The surface this antibody Fv covered on PilM, a pilus assembly protein from Acetobacteraceae, took in a helical face rich in phenylalanine and methionine, an N-terminal strand, and a loop toward the C-terminus.

Target sequence: MEYSKKINFQPVKVNSKTVSSITVTLPTAVQFAKFVEAGKNKSDMDAMFELVSECSGETPLTIKNLWFFVVQDAFSFLTQAPGTSSEKATKTSSETGES

Starting Fv: VH: QVQLVQSGAEVKKPGSSVKVSCKASGGSLRYQQVGWVRQAPGQGLEWVGSVMMMFSLANYARKFQGRVTITADKSSNIAYMELTSLRFEDTAVYYCAREVQPFTFQQQQQSGSTMDVWGQGTTVTVSS VL: QSALTQPPSASGSPGQSVTISCTGTYNDVDRYNSVSWYQQHAGKVPKLMIFEDSKRPSGVPDRFSGSKSGNTASLTVSGLQAEDEADYYCSSYISETLTLVFGGGTKLTVL

Folding the sequences together gives this model.
């Protein structure tokens, strides 16, 4: 899948299911807008869990039970700044316009 | 393009503390990480630690654990690094840098963080 | 934890190619931990040259290339020019500990 990242990790068990990888895809504009709005009325941590959940197709329960480095790695990928890319045509999800 | 501007040079005595600031202009660091790297005179680059700006959550190199505190003020676009109990060997240039995970058209399978924008450096001199 | 090992120096004549190695332990340099390369001219700030083992940022000449095999990453500078004389550092990100590590640096001299 284009504009995605597969993250592998030592397995964790969630509701009798074993999870050893997740795949995140860059957020759509609507998904990112939802994330920004969630930060206004939820904790930043909960907003992050929801963004990772939306962009991975995993339930929030699954995301909350992953190793934290996995969630952090996923979030860092999902919130990439514009202007850092290879020479090939590369799209990023922009941060909302704070300088 | 984002620019990182650091606070000015400092001269400190052994046993004291120093706090260096790193302010971004031309763009926001709110959702990104800022890393701190030092370079002693004539020596190589050494990672000190990094902070997730949004949460002010930091990770430190083991060598500095217990003496360094890295924080963030995401609303002002400033990261801080404070190093305590200074020693002569802490004399160095301290850089901040923006950490990013670039993406491509192909699915990424490597975890990575790279420093694409660097501050000008802050010279910290520890002397009696 | 092991440091990334680079040769302390490397040299070549204008127009030649030079390869700088960066060797770590299994967990420092492997297929799941990306390697970056930085160039630092004397008295200047470091500049990112290679990320994710082999990719170039915009504005970095294509004569700079990177690769990784096993526990060793390599930076190759082809068509050496005088301005390539600088210190070069590799770095690796260790995701399980959320830490970065730098190699000791290689001073590249253009003869």
């Amino acid at each position: 899948m284009e504009y995605s990242k597969k993250i592998n990790f030592q397995p964790v068990k969630v509701n009798s299911k074993t999870v050893s990888s997740i795949t995140v895809t860059l957020p759509t504009a609507v998904q990112f807008a939802k994330f920004v709005e969630a930060g206004k009325n939820k904790s930043d941590m909960d907003a992050m869990f929801e963004l990772v959940s939306e962009c991975s197709g995993e339930t929030p329960l699954t995301i909350k039970n992953l190793w934290f480095f996995v969630v952090q790695d996923a979030f860092s990928f999902l919130t990439q700044a514009p202007g850092t890319s290879s020479e090939k045509a590369t799209k990023t999800s922009s941060e909302t316009g704070e300088s | 393009q984002v620019q990182l501007v650091q606070s000015g040079a400092e001269v400190k005595k052994p046993g004291s503390s120093v706090k260096v600031s790193c302010k971004a202009s031309g763009g926001s660091l709110r959702y990104q990480q800022v890393g701190w790297v030092r370079q002693a005179p004539g020596q190589g680059l050494e990672w000190v630690g990094s902070v997730m700006m949004m949460f002010s959550l930091a990770n430190y190199a083991r060598k500095f654990q217990g003496r360094v505190t890295i924080t963030a003020d995401k609303s002002s676009n400033i990261a801080y690094m404070e190093l305590t109990s200074l020693r002569f060997e802490d004399t160095a240039v301290y850089y901040c840098a923006r950490e990013v995970q670039p993406f491509t058209f192909q699915q990424q399978q490597q975890s990575g963080s790279t420093m694409d924008v660097w501050g000008q450096g802050t010279t910290v001199t520890v002397s009696s | 934890q092991s440091a990334l090992t680079q040769p302390p120096s490397a040299s070549g004549s204008p127009g030649q190619s030079v390869t700088i190695s960066c060797t770590g332990t299994y967990n420092d340099v492997d297929r799941y931990n990306s390697v970056s390369w930085y160039q630092q001219h004397a008295g200047k700030v470091p500049k990112l040259m290679i990320f994710e083992d082999s990719k170039r940022p915009s504005g970095v000449p294509d004569r700079f290339s990177g690769s990784k095999s096993g526990n060793t990453a390599s930076l190759t500078v082809s068509g050496l020019q005088a301005e390539d004389e600088a210190d070069y550092y590799c770095s690796s990100y260790i995701s399980e500990t959320l830490t970065l590590v730098f190699g000791g640096g290689t001073k590249l001299t253009v003869l």

Every verdict on binding came from a computed assessment of a predicted structure; nothing was measured. Numbering runs sequentially along each chain, and the template means the best design at that point.

Round 1 changed heavy-chain Arg30 to Gln and Tyr31 to Arg. Arg30 had no lasting contact, while Tyr31 lay against target Phe32, Phe35 and Thr79. The pair was predicted to diminish binding severely, and no reliable pose emerged. A charged side chain probably suited that aromatic patch poorly.

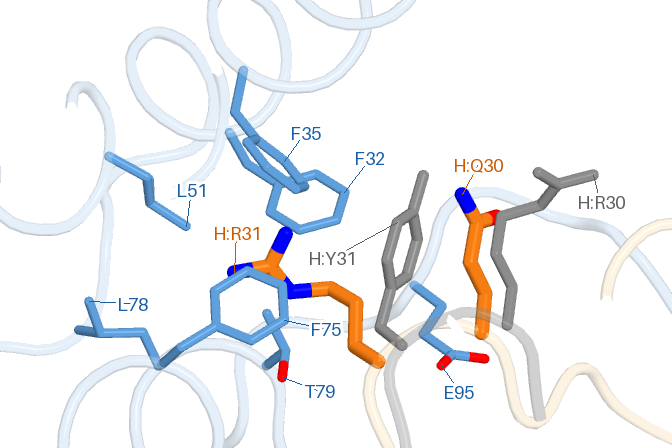
Heavy-chain Arg30 to Gln and Tyr31 to Arg, overlaid on the template pose near target Phe32, Phe35 and Thr79, with old side chains gray, new ones orange and target residues blue. Here and below, any dashes link polar atoms that lie close in one sampled model; the description keeps to bonds found in a majority of the models.

Round 2 combined heavy-chain Gln33 to Lys, Met54 to Tyr and Phe103 to Tyr with light-chain Glu96 to Lys. On the target, the first had hydrogen-bonded to Gln72; the second touched Phe35, Asp44 and Phe75; the third Tyr3, Leu26, Phe77 and Gln80; and the fourth Phe69. Predicted binding diminished. The pose moved, Tyr54 gained a hydrogen bond to target Asp44, both lysines made only marginal contact, and Tyr103 left target Phe77 and Gln80. The losses apparently outweighed the new bond.

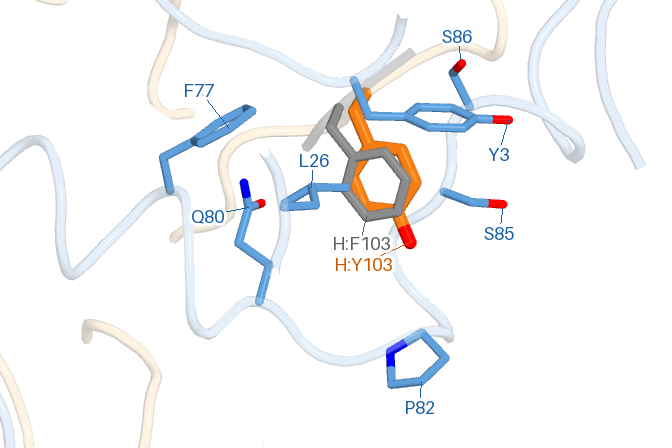
Heavy-chain Phe103 to Tyr, with target Tyr3, Leu26, Phe77 and Gln80.

In round 3, the substitutions were heavy-chain Thr104 to Leu and Phe105 to Leu. The threonine had grazed target Tyr3 and Ser86, and the phenylalanine had rested on Tyr3. Binding was predicted to diminish sharply. There was no trustworthy pose, so contacts could not explain why.

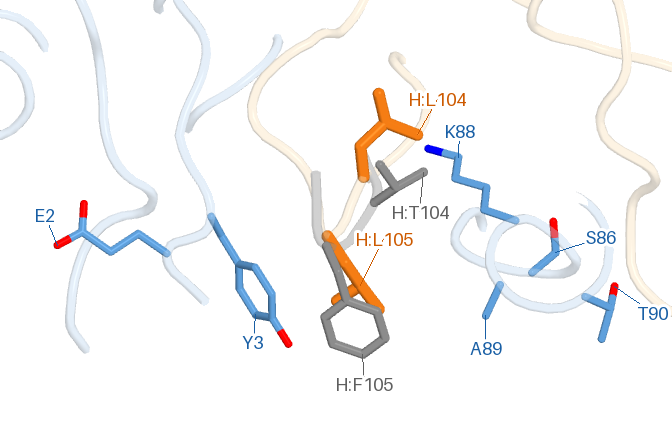
Heavy-chain Thr104 to Leu and Phe105 to Leu, near target Glu2, Tyr3 and Ser86.

Round 4 took light-chain Arg56 to Tyr and Leu98 to Gln. The arginine had no stable partner, and the leucine sat against target Phe69 and Gln72. This was predicted to boost binding, and it became the template. In a shifted pose, Gln98 kept both contacts and hydrogen-bonded to target Asp73, while Tyr56 only brushed the C-terminal region. An amide plausibly suited this partly polar spot, though neither substitution was tested alone.

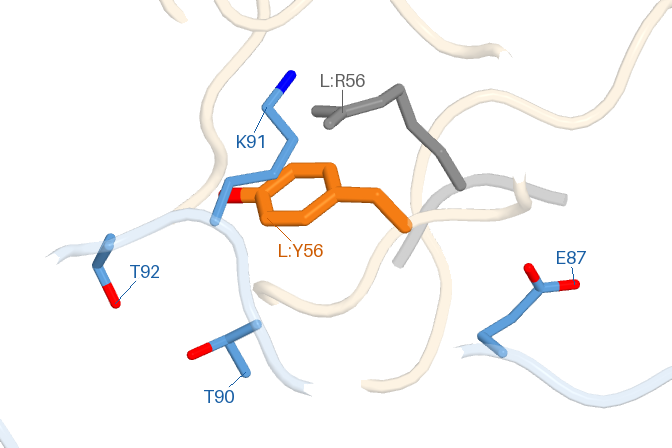
Light-chain Arg56 to Tyr, beside target Glu87, Lys91 and Thr92.

Round 5 brought heavy-chain Phe103 to Ile, Phe105 to Glu and Asp116 to Glu, plus light-chain Ser95 to Leu. Both phenylalanines had touched target Tyr3, the first also reaching Leu26, Phe77 and Gln80. The aspartate had skimmed target Ser85, and the serine had hydrogen-bonded to target Asp73. The set boosted predicted binding and was carried forward. Ile103 kept all its partners except target Phe77, Glu105 added a backbone hydrogen bond to target Glu2, and Glu116 stayed peripheral. Leu95 settled against target Phe69 and Asp73, perhaps burying enough nonpolar surface to offset the light-chain hydrogen bonds lost at Asp73.

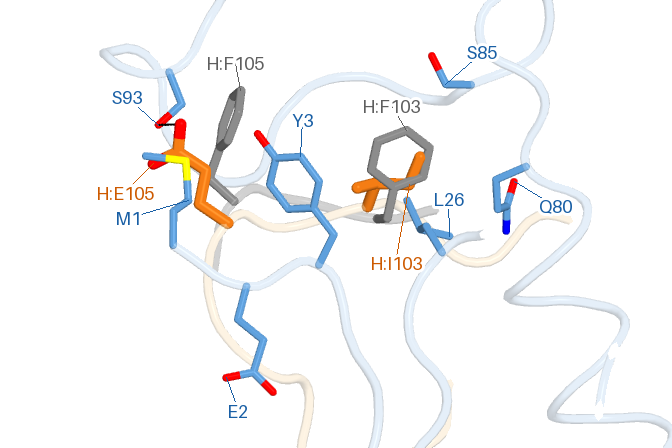
Heavy-chain Phe103 to Ile and Phe105 to Glu, with target Glu2, Tyr3, Leu26 and Gln80.

Round 6 changed light-chain Pro57 to Leu and Leu95 to Gly. The proline had hardly reached target Glu87 and Lys88, while the leucine covered Phe69 and Asp73. The prediction was diminished binding. As the pose moved, Leu57 met target Ser86, but Gly95 scarcely reached target Phe69, suggesting that a side chain over that ring was useful.

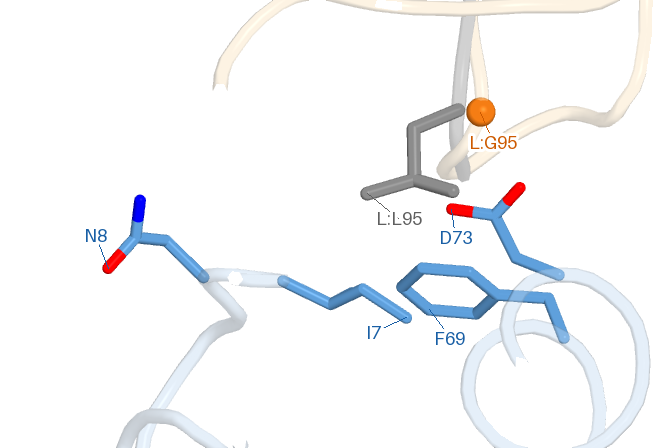
Light-chain Leu95 to Gly, next to target Phe69 and Asp73.

Round 7 joined heavy-chain Tyr31 to Gln and Arg98 to Tyr with light-chain Tyr56 to Trp and Glu96 to Trp. Their respective target contacts had been the Phe32/Phe35 patch, Thr84, Lys91 and Phe69. Together they were predicted to diminish binding greatly, and the Fv could not be placed with confidence. Losing the Tyr31 ring was one reasonable suspect.

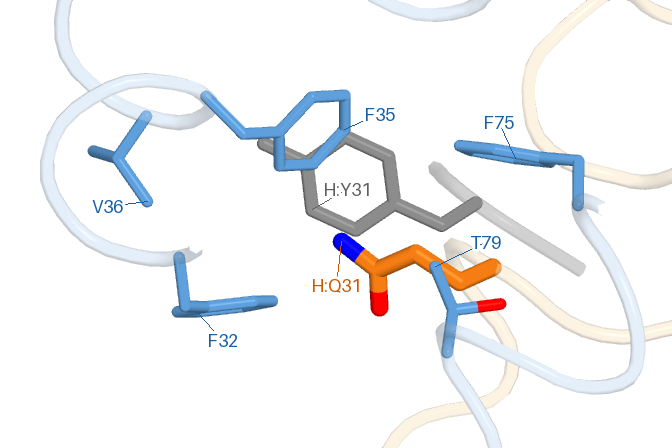
Heavy-chain Tyr31 to Gln, facing target Phe32, Phe35 and Thr79.

Round 8 tried heavy-chain Tyr31 to Ser and Gln109 to Glu with light-chain Tyr93 to Arg and Gln98 to Lys. On the target, the first had occupied the aromatic patch, the middle two had grazed Lys6 and Asp73 respectively, and the fourth lay on Phe69 and Gln72. Expected binding diminished steeply, with no dependable pose. Every Tyr31 replacement had ended this way, which implicated that residue without isolating it.

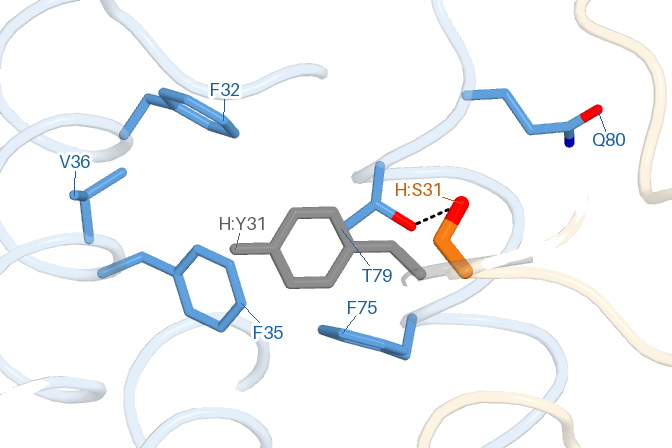
Heavy-chain Tyr31 to Ser, with target Phe32, Phe35, Phe75 and Thr79.

Round 9 paired heavy-chain Phe55 to Asn with light-chain Phe51 to Met. The former had leaned on target Asp44, Met45 and Met48, the latter on Ala89. These were predicted to diminish binding. Asn55 made only glancing contacts, Met51 made no consistent ones, and the shifted heavy chain lost hydrogen bonds to target Glu2 and Ser4. A small polar residue was probably a poor match for the methionines.

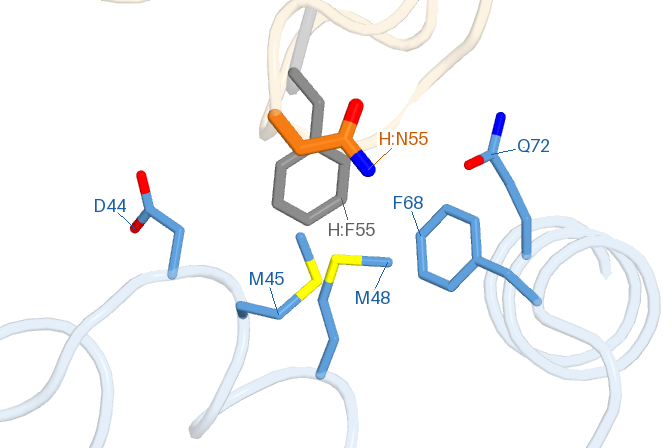
Heavy-chain Phe55 to Asn, near target Asp44, Met45 and Met48.

Round 10 changed heavy-chain Gln109 to His and returned light-chain Tyr56 to Arg. The glutamine had just reached target Lys6, and the tyrosine had rested on Lys91. A boost in binding was predicted, making this the template. In the new pose, His109 formed backbone hydrogen bonds with target Ser4 and Lys6 and lay against Lys5 and Phe77. Heavy-chain Ile103 traded target Gln80 for Phe77. Since Arg56 had no regular contact, the strand pairing and ring packing at His109 seemed the likelier cause.

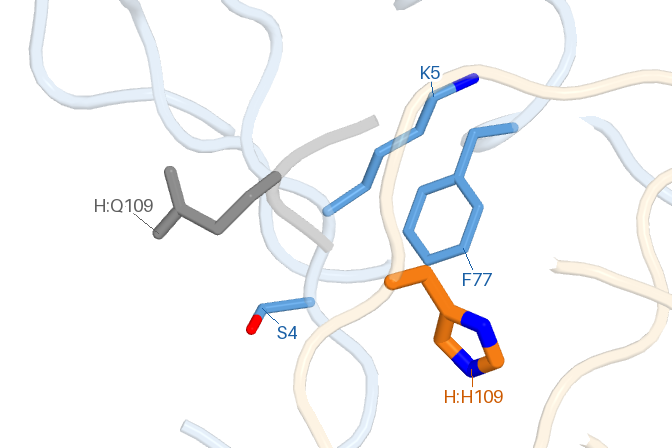
Heavy-chain Gln109 to His, with the earlier binder overlaid on the new pose beside target Ser4, Lys5 and Phe77.

Round 11 made four heavy-chain substitutions: Pro102 to Met, Ile103 to Ser, Gln108 to Glu and Gly112 to Asp. In order, they had contacted target Ser85; Tyr3, Leu26 and Phe77; Ser4 through Lys6; and, faintly, Lys5 and Asp73. Modelled binding diminished drastically. Met102 kept its partner in an altered pose, but Ser103 met only target Lys5, and neither acid held a contact. Losing the hydrophobic side chain at 103 likely contributed.

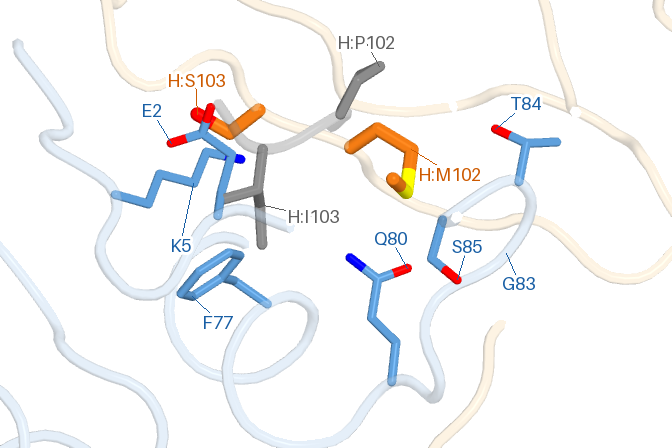
Heavy-chain Pro102 to Met and Ile103 to Ser, with target Lys5, Phe77 and Ser85.

Round 12 took heavy-chain Met52 to Thr and His109 to Lys. The methionine had covered target Gln72 and Phe75, and the histidine had paired with the N-terminal strand. This was predicted to diminish binding by a wide margin. The pose moved, leaving Thr52 just brushing target Gln72 and Lys109 without the strand pairing. Threonine may have been too short, and lysine unwelcome beside target Lys5 and Lys6.

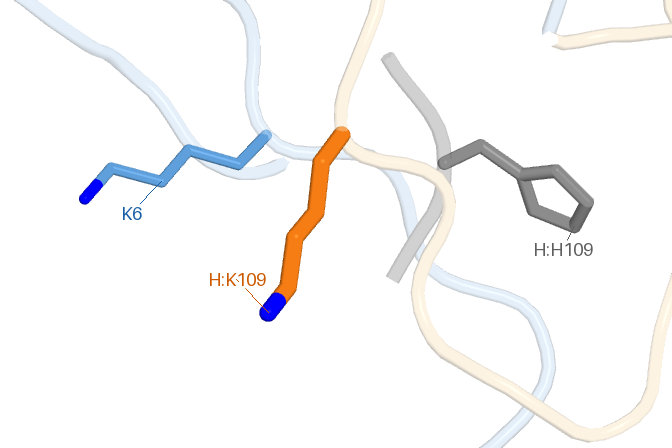
Heavy-chain His109 to Lys, with the earlier binder overlaid on the new pose near target Lys6.

Round 13 tested heavy-chain Met54 to Phe and Gln108 to Pro. The methionine had touched target Phe35, Asp44 and Phe75, and the glutamine had run along the strand, hydrogen-bonding to Ser4. Predicted binding was essentially unchanged, so the template stayed. Phe54 kept the same partners, while Pro108 retained only target Lys6. The glutamine's bond was apparently dispensable, or offset by new contacts nearby.

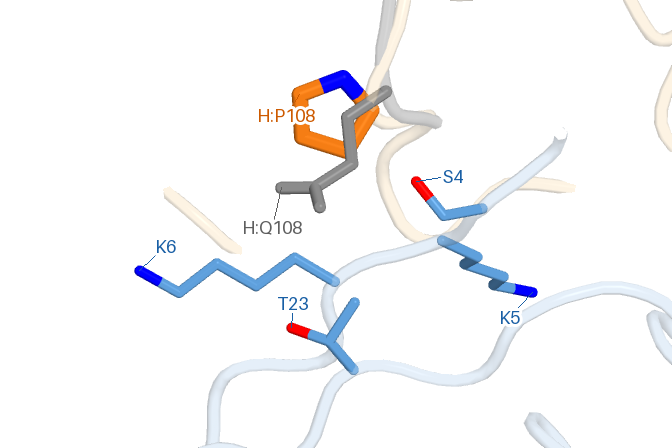
Heavy-chain Gln108 to Pro, alongside target Ser4, Lys5 and Lys6.

In round 14 came heavy-chain Arg98 to Tyr and Glu116 to Val. The arginine had skimmed target Ala81 and Thr84, and the glutamate had hydrogen-bonded to the Ser85 backbone. The pair diminished computed binding. With the pose shifted, Tyr98 lay on target Thr84, and Val116 bonded through its backbone to target Ser86. These may not have compensated for releasing Ser85.

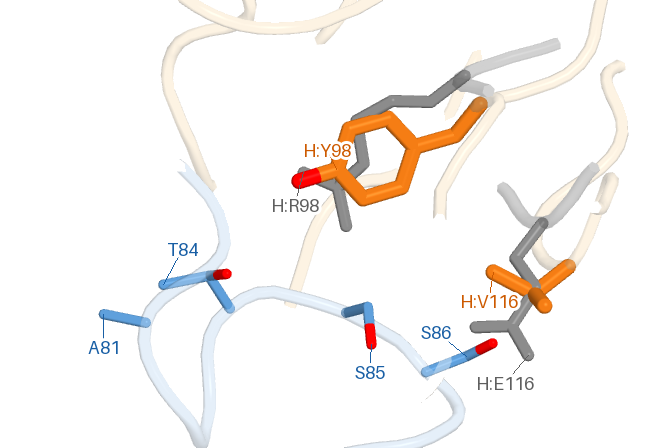
Heavy-chain Arg98 to Tyr and Glu116 to Val, by target Thr84, Ser85 and Ser86.

Round 15 combined heavy-chain Phe55 to Leu with Gln108 to Pro. The ring had met target Asp44, Met45 and Met48, and the glutamine Ser4 through Lys6. Binding was predicted to hold about level, and the template was kept. Pro108 made little contact, but Leu55 preserved the ring's partners. Set against the asparagine variant, this suggested that position 55 needed hydrophobic bulk more than aromaticity.

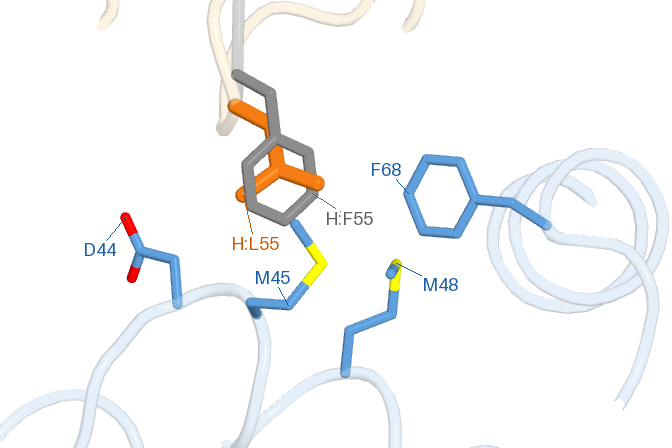
Heavy-chain Phe55 to Leu, with target Asp44, Met45 and Met48.

Round 16 changed heavy-chain Leu57 to Tyr and light-chain Glu96 to Leu, which had rested on target Phe68 and Phe69 respectively. They were predicted to diminish binding heavily. Both kept their partners in a shifted pose, and hydrogen bonds to target Gln72 appeared elsewhere, so the contacts did not account for the drop.

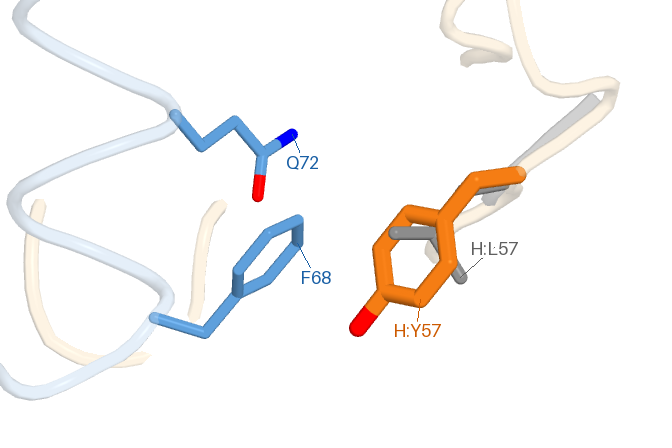
Heavy-chain Leu57 to Tyr, near target Phe68 and Gln72.

The best design overall came from round 10 and was predicted to bind far better than the start. It carried heavy-chain Ile103, Glu105, His109 and Glu116, and light-chain Leu95 and Gln98.

Final Fv: VH: QVQLVQSGAEVKKPGSSVKVSCKASGGSLRYQQVGWVRQAPGQGLEWVGSVMMMFSLANYARKFQGRVTITADKSSNIAYMELTSLRFEDTAVYYCAREVQPITEQQQHQSGSTMEVWGQGTTVTVSS VL: QSALTQPPSASGSPGQSVTISCTGTYNDVDRYNSVSWYQQHAGKVPKLMIFEDSKRPSGVPDRFSGSKSGNTASLTVSGLQAEDEADYYCSSYILETQTLVFGGGTKLTVL

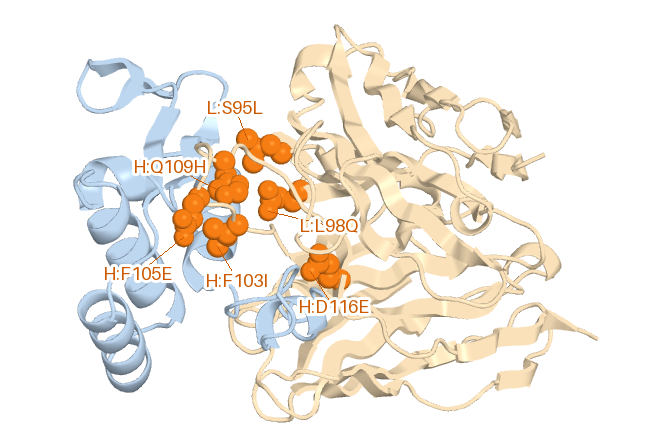
The whole final complex, with the target pale blue, the binder pale orange and side chains that differ from the start as orange spheres.

Bearing in mind that substitutions always came in groups, the predictions favored hydrophobic cover for the target's helices: heavy-chain Tyr31 on the Phe32/Phe35 patch, Met at 52, Met or Phe at 54, Phe or Leu at 55, and Leu at 57. Around the target's N-terminus, they favored heavy-chain Ile or Phe at 103 and a strand-pairing His109, with 108 tolerating proline. Heavy-chain Glu116 held the loop at target Ser85, while light-chain Leu95, Glu96 and Gln98 surrounded target Phe69. They disfavored designs that replaced heavy-chain Tyr31 or light-chain Glu96, put small or polar residues at the hydrophobic contacts, or set a charged side chain at heavy-chain 109.